# Stepwise changes to a minibinder against ribosomal protein uL16

The target is large ribosomal subunit protein uL16 from Euglena gracilis.

Target sequence: MGRRPAKCYRYCKNKAYPKSRYCRGVPEAKIRIYDCGMRKLNADTFPLTYHLISMEREQIGSEALEAARINANKYMIKNAGKEAYHIRVRVHPFHVCRINKMLSCAGADRLQQGMRGAFGKPNGLAARVRIGQPLMSIRVKPQHEAVVVAALKRASYKFAGRQVIAKSTMWGFTEIRSENYVKWKEEGKFRVDGVSTKILRNRGRLHRAKRVRAA

Starting binder sequence: DEEAMKLIFELVELFMILEKHYYEGKDEEIIELVYEEVAEVVEALKEKAEQFSEEFKEALDALEEALENGDLEEVIEALFDVIEIYFEQYQ

A model of the two together, with the target as the first chain:
Amino acid sequence: MGRRPAKCYRYCKNKAYPKSRYCRGVPEAKIRIYDCGMRKLNADTFPLTYHLISMEREQIGSEALEAARINANKYMIKNAGKEAYHIRVRVHPFHVCRINKMLSCAGADRLQQGMRGAFGKPNGLAARVRIGQPLMSIRVKPQHEAVVVAALKRASYKFAGRQVIAKSTMWGFTEIRSENYVKWKEEGKFRVDGVSTKILRNRGRLHRAKRVRAA
Amino acid sequence: DEEAMKLIFELVELFMILEKHYYEGKDEEIIELVYEEVAEVVEALKEKAEQFSEEFKEALDALEEALENGDLEEVIEALFDVIEIYFEQYQ
């Protein structure tokens, strides 16, 4: 219960400080699961994808990431069904937040002296995000489009900064454009590889895959 | 403005693909296709140049140069700079 408020670590005031052989004693991240829902169903299952994209350069605590994932997951279960979606958190809290806890000492000169040389110890983990960086994605069948947008909106309330919700042009979590997916699959230009795809190499008359741009 | 924002979201998705291949193992065929797609988006954004700042136009030029050089790390950085500058100035 003695955690510092998340807003103490919101801004990137220090350079990145990851866990390493030089930075030990780091607590475990609160978020441990990055994929939930029907995460093992293959790429064919969920064509429609939405992204939650950061509009802030900030640090997002591991606790906030977990809260966002849980809230999006609960909303999807309630409003689309437990078998209707796959949620992916796309950022990882590798940055070590530090705290300098001063003992209760008499005298201002002792407090001043202690602050000068103190290098804080690990207190938590945060993801450092840039403006335009994707935070979360959800893939679904098209009938759940409105539910997905609402779920991402609720997840966004767990973050201090501003985010936008954008519809993906790709099929699910694949690298294939939605308008090309069915056609290219029938033509044998790729194979389904779990949640994603593998482009099959041209051996003779097969051509490199092309994506269609919006006019 | 709405069309420009859609083009930027395409760049975000292309960035995600390139970043994945940078860290997880390069597939040159996919990377080349993504470079072609990025070049098409840059060209479309340049057709709208009169509505953009000089800083954004310089970022687009840097991205074009990175695409010509073909260095994946350089392309990734230049691509994300375009994305970041757009959102800072127009959102």

All structures and outcomes here are computed predictions, and none has been checked by experiment.

## Step 1: Lys20Arg

Lys20, on the binder's helix 1, forms a salt bridge with target Glu175. The predicted effect of Lys20Arg on binding is probably a wash.

Arginine keeps that bridge and rests against Glu175, but it also brings its positive charge near target Arg90. The extra contact and the repulsion may cancel. The starting design stays.

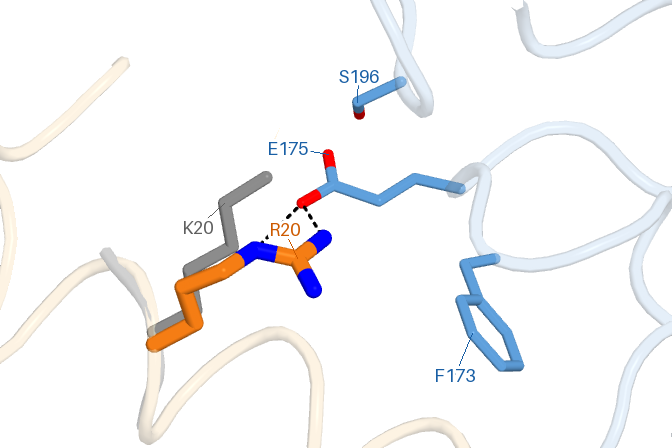
Lys20Arg near target Phe173, Glu175 and Ser196, with the old side chain in gray, the new one in orange and target residues in blue. Throughout, dashed lines are the polar contacts of just the one model drawn; the text follows the consensus of the predictions, so the two can differ.

## Step 2: Met16Trp/Glu36Asp

Met16 on helix 1 nestles against target His51, Arg90 and Pro134, while Glu36 on helix 2 has no lasting target contact. With Met16Trp/Glu36Asp, predicted binding is essentially unaffected.

Trp16 lies against target Arg130, Gln133 and Pro134 and hydrogen bonds to the Gly132 backbone, while Asp36 reaches target Arg211. The binder shifts, and its Glu37 loses a salt bridge to target Arg177. This looks like an even trade of contacts, and neither change is kept.

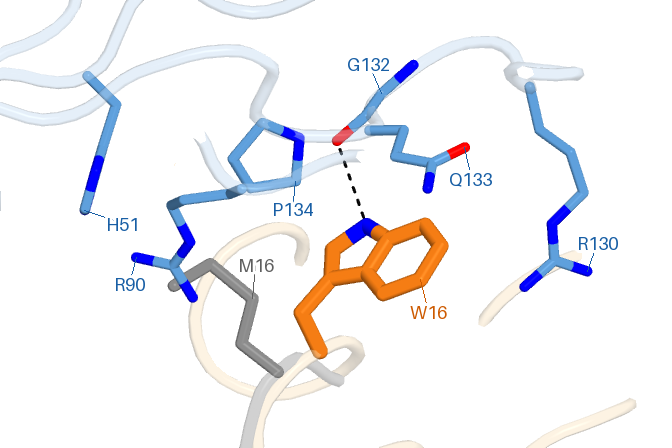
Met16Trp with target His51, Arg90, Arg130, Gly132, Gln133 and Pro134.

## Step 3: Glu37Trp

Glu37 on helix 2 pairs with target Arg177. Benchmarked against the best design so far, the Glu37Trp variant ranks lower for predicted binding.

The tryptophan leans on target Met170 and Arg177, and binder Glu13 loses touch with Met170. In this setting, the new contacts apparently do not repay the lost salt bridge. Glu37 stays.

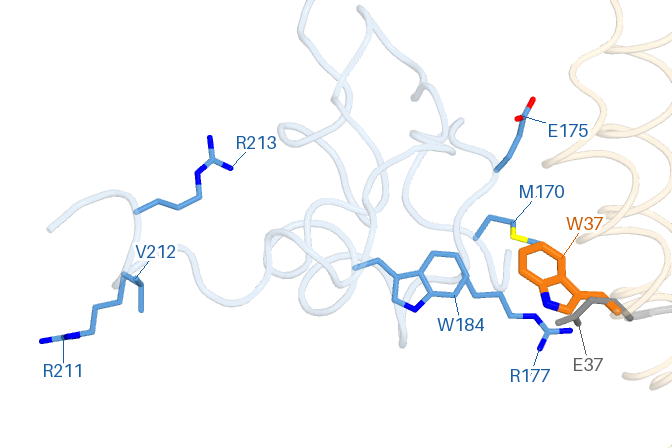
Glu37Trp among target residues including Met170, Glu175, Arg177 and Trp184.

## Step 4: Glu13Asp

Glu13 on helix 1 hydrogen bonds to target His51, Ser168 and Thr169, including the Thr169 backbone, and presses against His51, Ser168 and Met170. Set against the best design so far, the Glu13Asp variant shows superior predicted binding.

Aspartate, one carbon shorter, keeps the same hydrogen bond partners but no longer presses on His51. It may fit this polar site more comfortably in the present design, although such similar contacts explain little. Asp13 is carried forward.

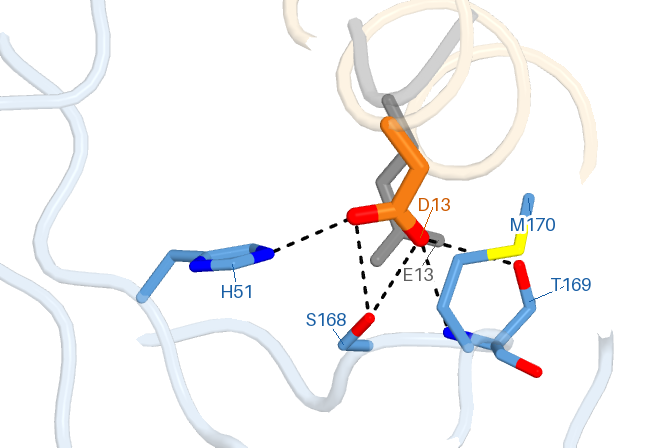
Glu13Asp with target His51, Ser168, Thr169 and Met170.

## Step 5: Glu37Trp alongside Asp13

Binder Glu37 still bridges to target Arg177, and Glu37Trp is now tried with Asp13 in place. The prediction for binding is a probable wash.

Trp37 again meets target Met170 and Arg177. Binder Glu10 loses its bridge to Arg177, while helix 2 picks up contacts with target Leu206 and Arg211 that may compensate. The change is not kept, but the contrast with step 3 suggests that its cost depends on the surrounding sequence.

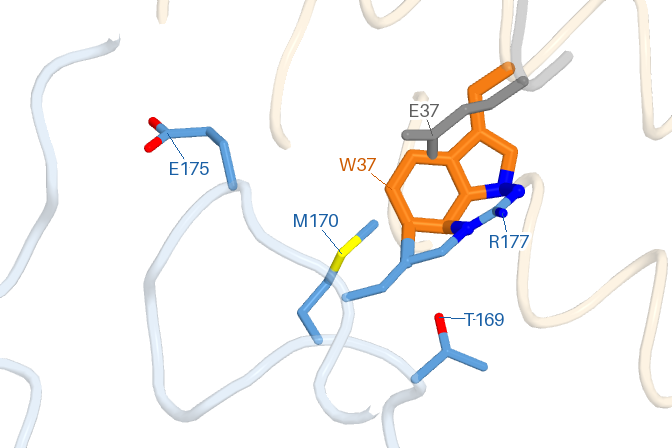
Glu37Trp with target Thr169, Met170, Glu175 and Arg177.

## Step 6: Phe15Glu/Glu37Trp

Phe15 on helix 1 makes no consistent contact with the target, and Glu37 remains paired with target Arg177. With Phe15Glu/Glu37Trp, predicted binding improves.

Trp37 now reaches target Trp184 as well as Met170 and Arg177, and binder Glu40 takes up a salt bridge to Arg177. Plausibly, the ring gains an aromatic neighbor while the arginine keeps an acidic partner.

Only Phe15Glu separates this variant from step 5, so it matters when Trp37 is present. Yet Glu15 has no stable target contact either, so how it helps is unclear. Both changes are carried forward.

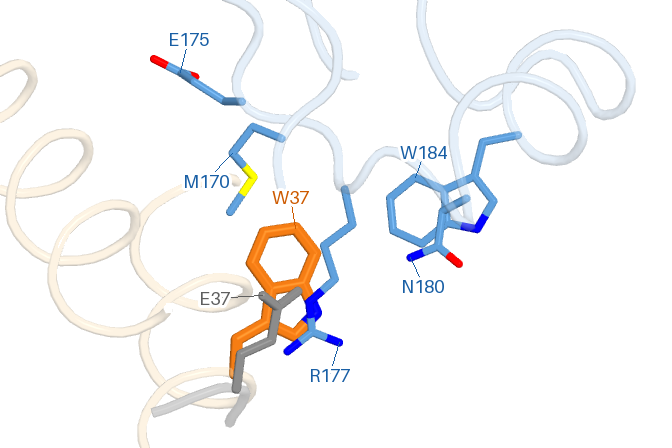
Glu37Trp with target Met170, Glu175, Arg177, Asn180 and Trp184.

## Step 7: Glu29Asp/Phe80Lys

At this point Glu29 on helix 2 has no regular target partner, and Phe80 on helix 4 rests on target Arg130. Compared with the best design so far, Glu29Asp/Phe80Lys ranks slightly higher for predicted binding.

Asp29 touches target Ile199 and forms a salt bridge with Arg201. Lys80 stays against target Arg130, putting like charges together. The new bridge is the more obvious source of the gain, but the changes are not tested separately. Both are kept.

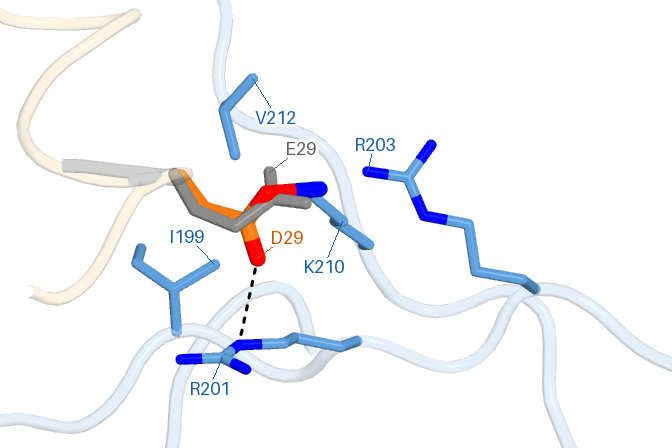
Glu29Asp with target Ile199, Arg201, Arg203, Lys210 and Val212.

## Step 8: Gln91Asp

Gln91, at the binder's C terminus, only grazes target Arg162. When the Gln91Asp variant is set against the best design so far, its predicted binding is indistinguishable.

Asp91 forms a salt bridge with Arg162, while binder Glu40 loses its bridge to target Arg177. A charge pair at a chain end is often mobile and exposed to water, which may limit its value. Gln91 stays.

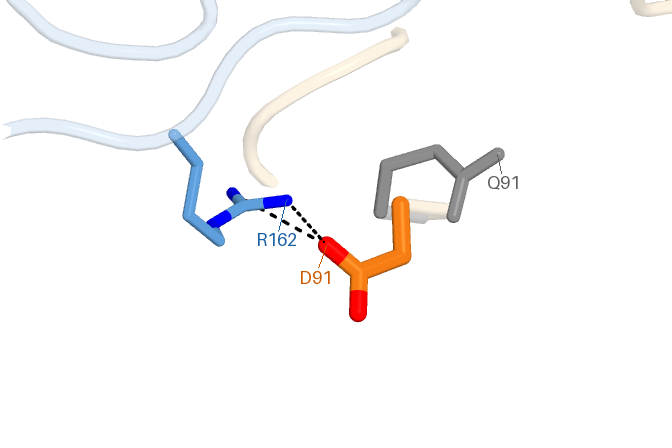
Gln91Asp beside target Arg162.

## Step 9: Leu33Glu/Trp37Tyr

On helix 2, Leu33 and Trp37 both contact target Trp184, and Trp37 also lies against Met170 and Arg177. Leu33Glu/Trp37Tyr probably makes no difference to predicted binding.

The smaller tyrosine keeps Met170 and Arg177 but loses Trp184. Glu33 holds on to Trp184, adds target Ile199 and bridges to Arg201. A gain at one position may offset a loss at the other. Neither change is kept.

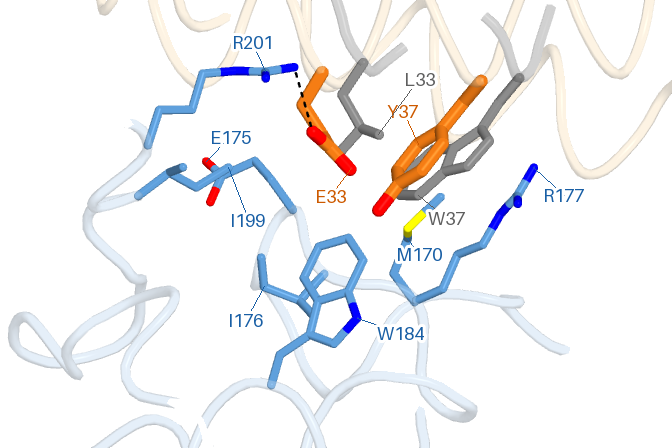
Leu33Glu/Trp37Tyr among target residues including Met170, Arg177, Trp184, Ile199 and Arg201.

## Step 10: Asp13Glu

Binder Asp13 hydrogen bonds to target His51, Ser168 and Thr169 and touches Met170. Asp13Glu restores the original residue, and predicted binding is about the same.

Glutamate retains those bonds and again presses on His51. Binder Met16 and Ile17 lose contacts, while Glu15 and Glu19 gain bridges to target Arg130. Aspartate's earlier advantage therefore seems to depend on context, and either acid serves here. Asp13 stays.

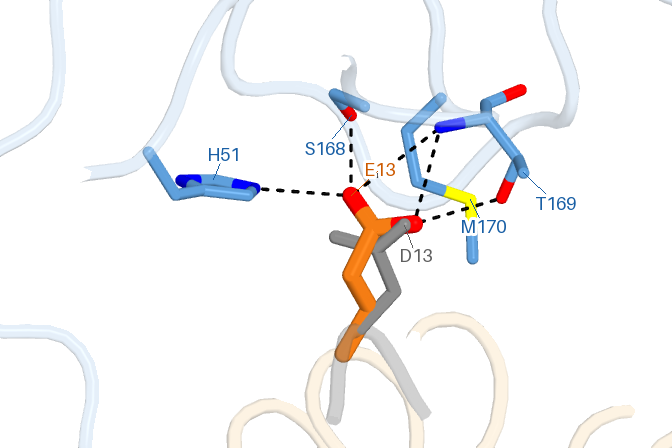
Asp13Glu with target His51, Ser168, Thr169 and Met170.

## Step 11: Met16Trp

Binder Met16 still sits against target His51, Arg90 and Pro134. Benchmarked against the best design so far, Met16Trp alone ranks far lower for predicted binding.

Of those partners, tryptophan keeps only Arg90. Flexible methionine probably follows this surface in a way that a bulky, rigid ring cannot. In step 2, tryptophan came with a different background, a second change and a shifted pose, which may be why it found other partners there. Met16 stays.

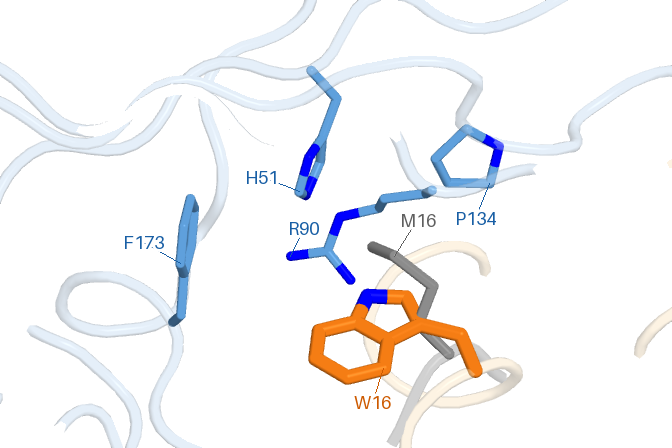
Met16Trp with target His51, Arg90, Pro134 and Phe173.

## Step 12: Glu10Leu/Asp13Ser

On helix 1, Glu10 touches target Thr169, and Asp13 hydrogen bonds to target His51, Ser168 and Thr169. Set against the best design so far, Glu10Leu/Asp13Ser shows inferior predicted binding.

Ser13 loses those hydrogen bonds and keeps only a contact with target Met170. Leu10 merely brushes Thr169, Met170 and Arg177. Loss of the carboxylate's bonding network is the likely cause, though the leucine may contribute. Both changes are dropped.

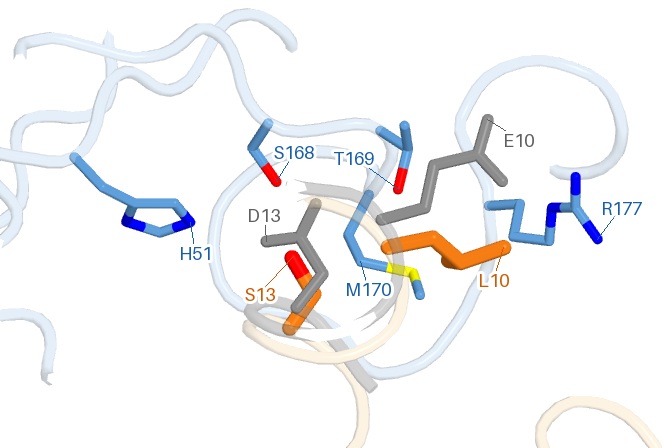
Glu10Leu/Asp13Ser with target His51, Ser168, Thr169, Met170 and Arg177.

## Step 13: His21Arg

His21 on helix 1 hydrogen bonds to target Glu175. For His21Arg, the prediction is a probable slight improvement in binding.

Arginine turns that interaction into a salt bridge. Unlike histidine, it is reliably charged at neutral pH, which may suit the acidic partner a little better. Arg21 is carried forward.

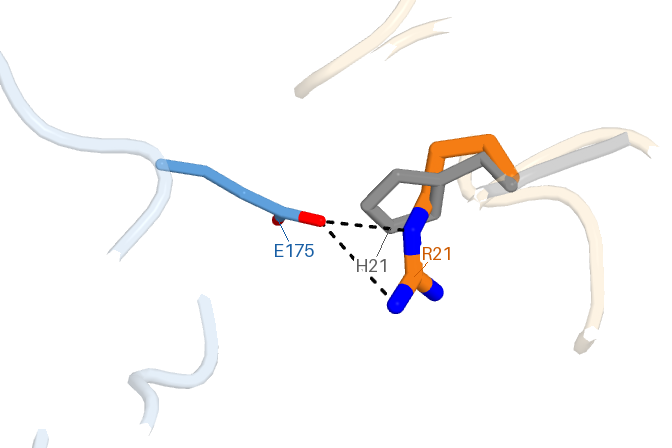
His21Arg beside target Glu175.

## Step 14: Phe9Ile/Val34Ser/Glu88Thr

Phe9 on helix 1 covers Ile53, Val164 and Ala166 on the target's strands. Val34 on helix 2 has no persistent target contact, and Glu88 on helix 4 touches target Ile131. With Phe9Ile/Val34Ser/Glu88Thr, predicted binding improves slightly.

Ile9 keeps only Ala166, Thr88 scarcely reaches Ile131, and Ser34 finds no partner, so these residues' own contacts do not explain the gain. Elsewhere, binder Met5, Leu14 and Trp37 gain contacts with target Val164, Met170 and Ile176, respectively, suggesting that the interface settles a little differently. All three changes are kept, though none can be credited alone.

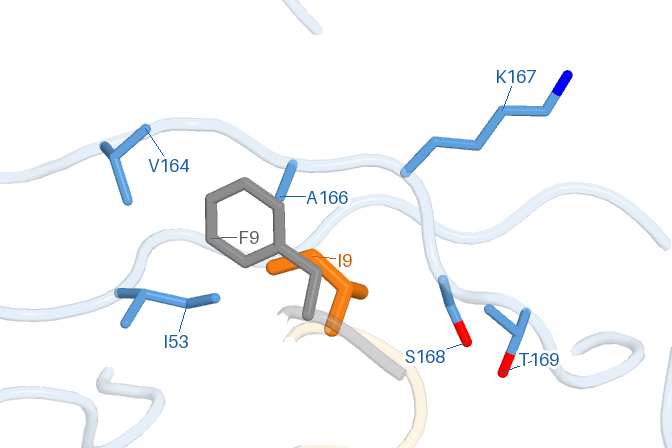
Phe9Ile among target residues including Ile53, Val164 and Ala166.

## Step 15: Arg21Asn

Binder Arg21 forms a salt bridge with target Glu175. Compared with the best design so far, Arg21Asn ranks about equally for predicted binding.

Asn21 makes no lasting target contact, and binder Lys20 also loses its bridge to Glu175. The contacts do not account for the tie, which suggests that these bridges contribute only modestly. Arg21 stays.

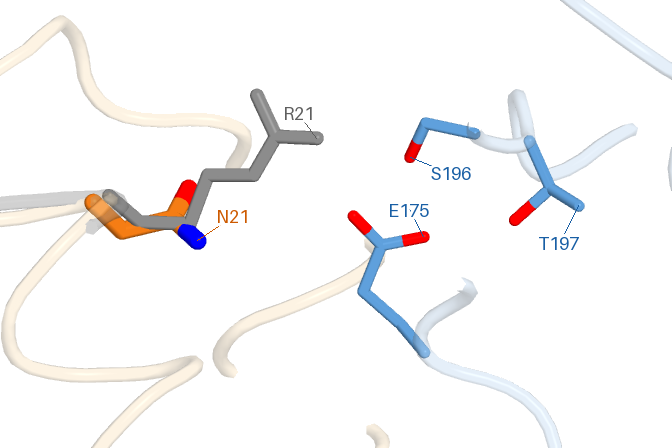
Arg21Asn with target Glu175, Ser196 and Thr197.

## The resulting design

The best design overall comes from step 14 and carries Phe9Ile/Glu13Asp/Phe15Glu/His21Arg/Glu29Asp/Val34Ser/Glu37Trp/Phe80Lys/Glu88Thr. It ranks far above the start for predicted binding, and its interface is modelled with confidence.

Final binder sequence: DEEAMKLIIELVDLEMILEKRYYEGKDEDIIELSYEWVAEVVEALKEKAEQFSEEFKEALDALEEALENGDLEEVIEALKDVIEIYFTQYQ

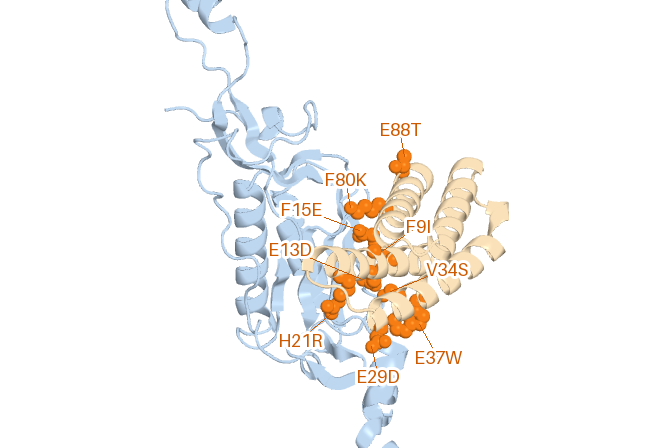
The whole final complex, with the target in pale blue, the binder in pale orange and side chains that differ from the start as orange spheres.

## What this target wants from a binder

On helix 1, the predictions favor an acid at position 13 to hydrogen bond with target His51, Ser168 and Thr169, with aspartate matching or beating glutamate. They also favor a flexible, nonpolar methionine at 16, against target His51, Arg90 and Pro134. Nonpolar residues at 5, 9, 12, 14 and 17 extend the contact surface. Positive charges at 20 and 21 pair with target Glu175, though the predicted benefit is small.

On helix 2, the favored arrangement places an aromatic residue at 37 against target Met170 and Arg177, with acids at 29 and 40 facing target Arg201 and Arg177. Trp37 also reaches target Trp184, but its introduction improves predicted binding only together with Phe15Glu.

On helix 4, the model has Glu77, Asp81 and Glu84 surrounding target Arg130, and Phe87 covering target Ile53, Met55 and Ile131. These binder positions are never varied, so their importance is inferred from structure alone.

The predictions argue against putting tryptophan at 16 on its own or removing the acids at 10 and 13 together. They also give little reason to chase peripheral salt bridges, such as one from position 91, which can appear without improving predicted binding.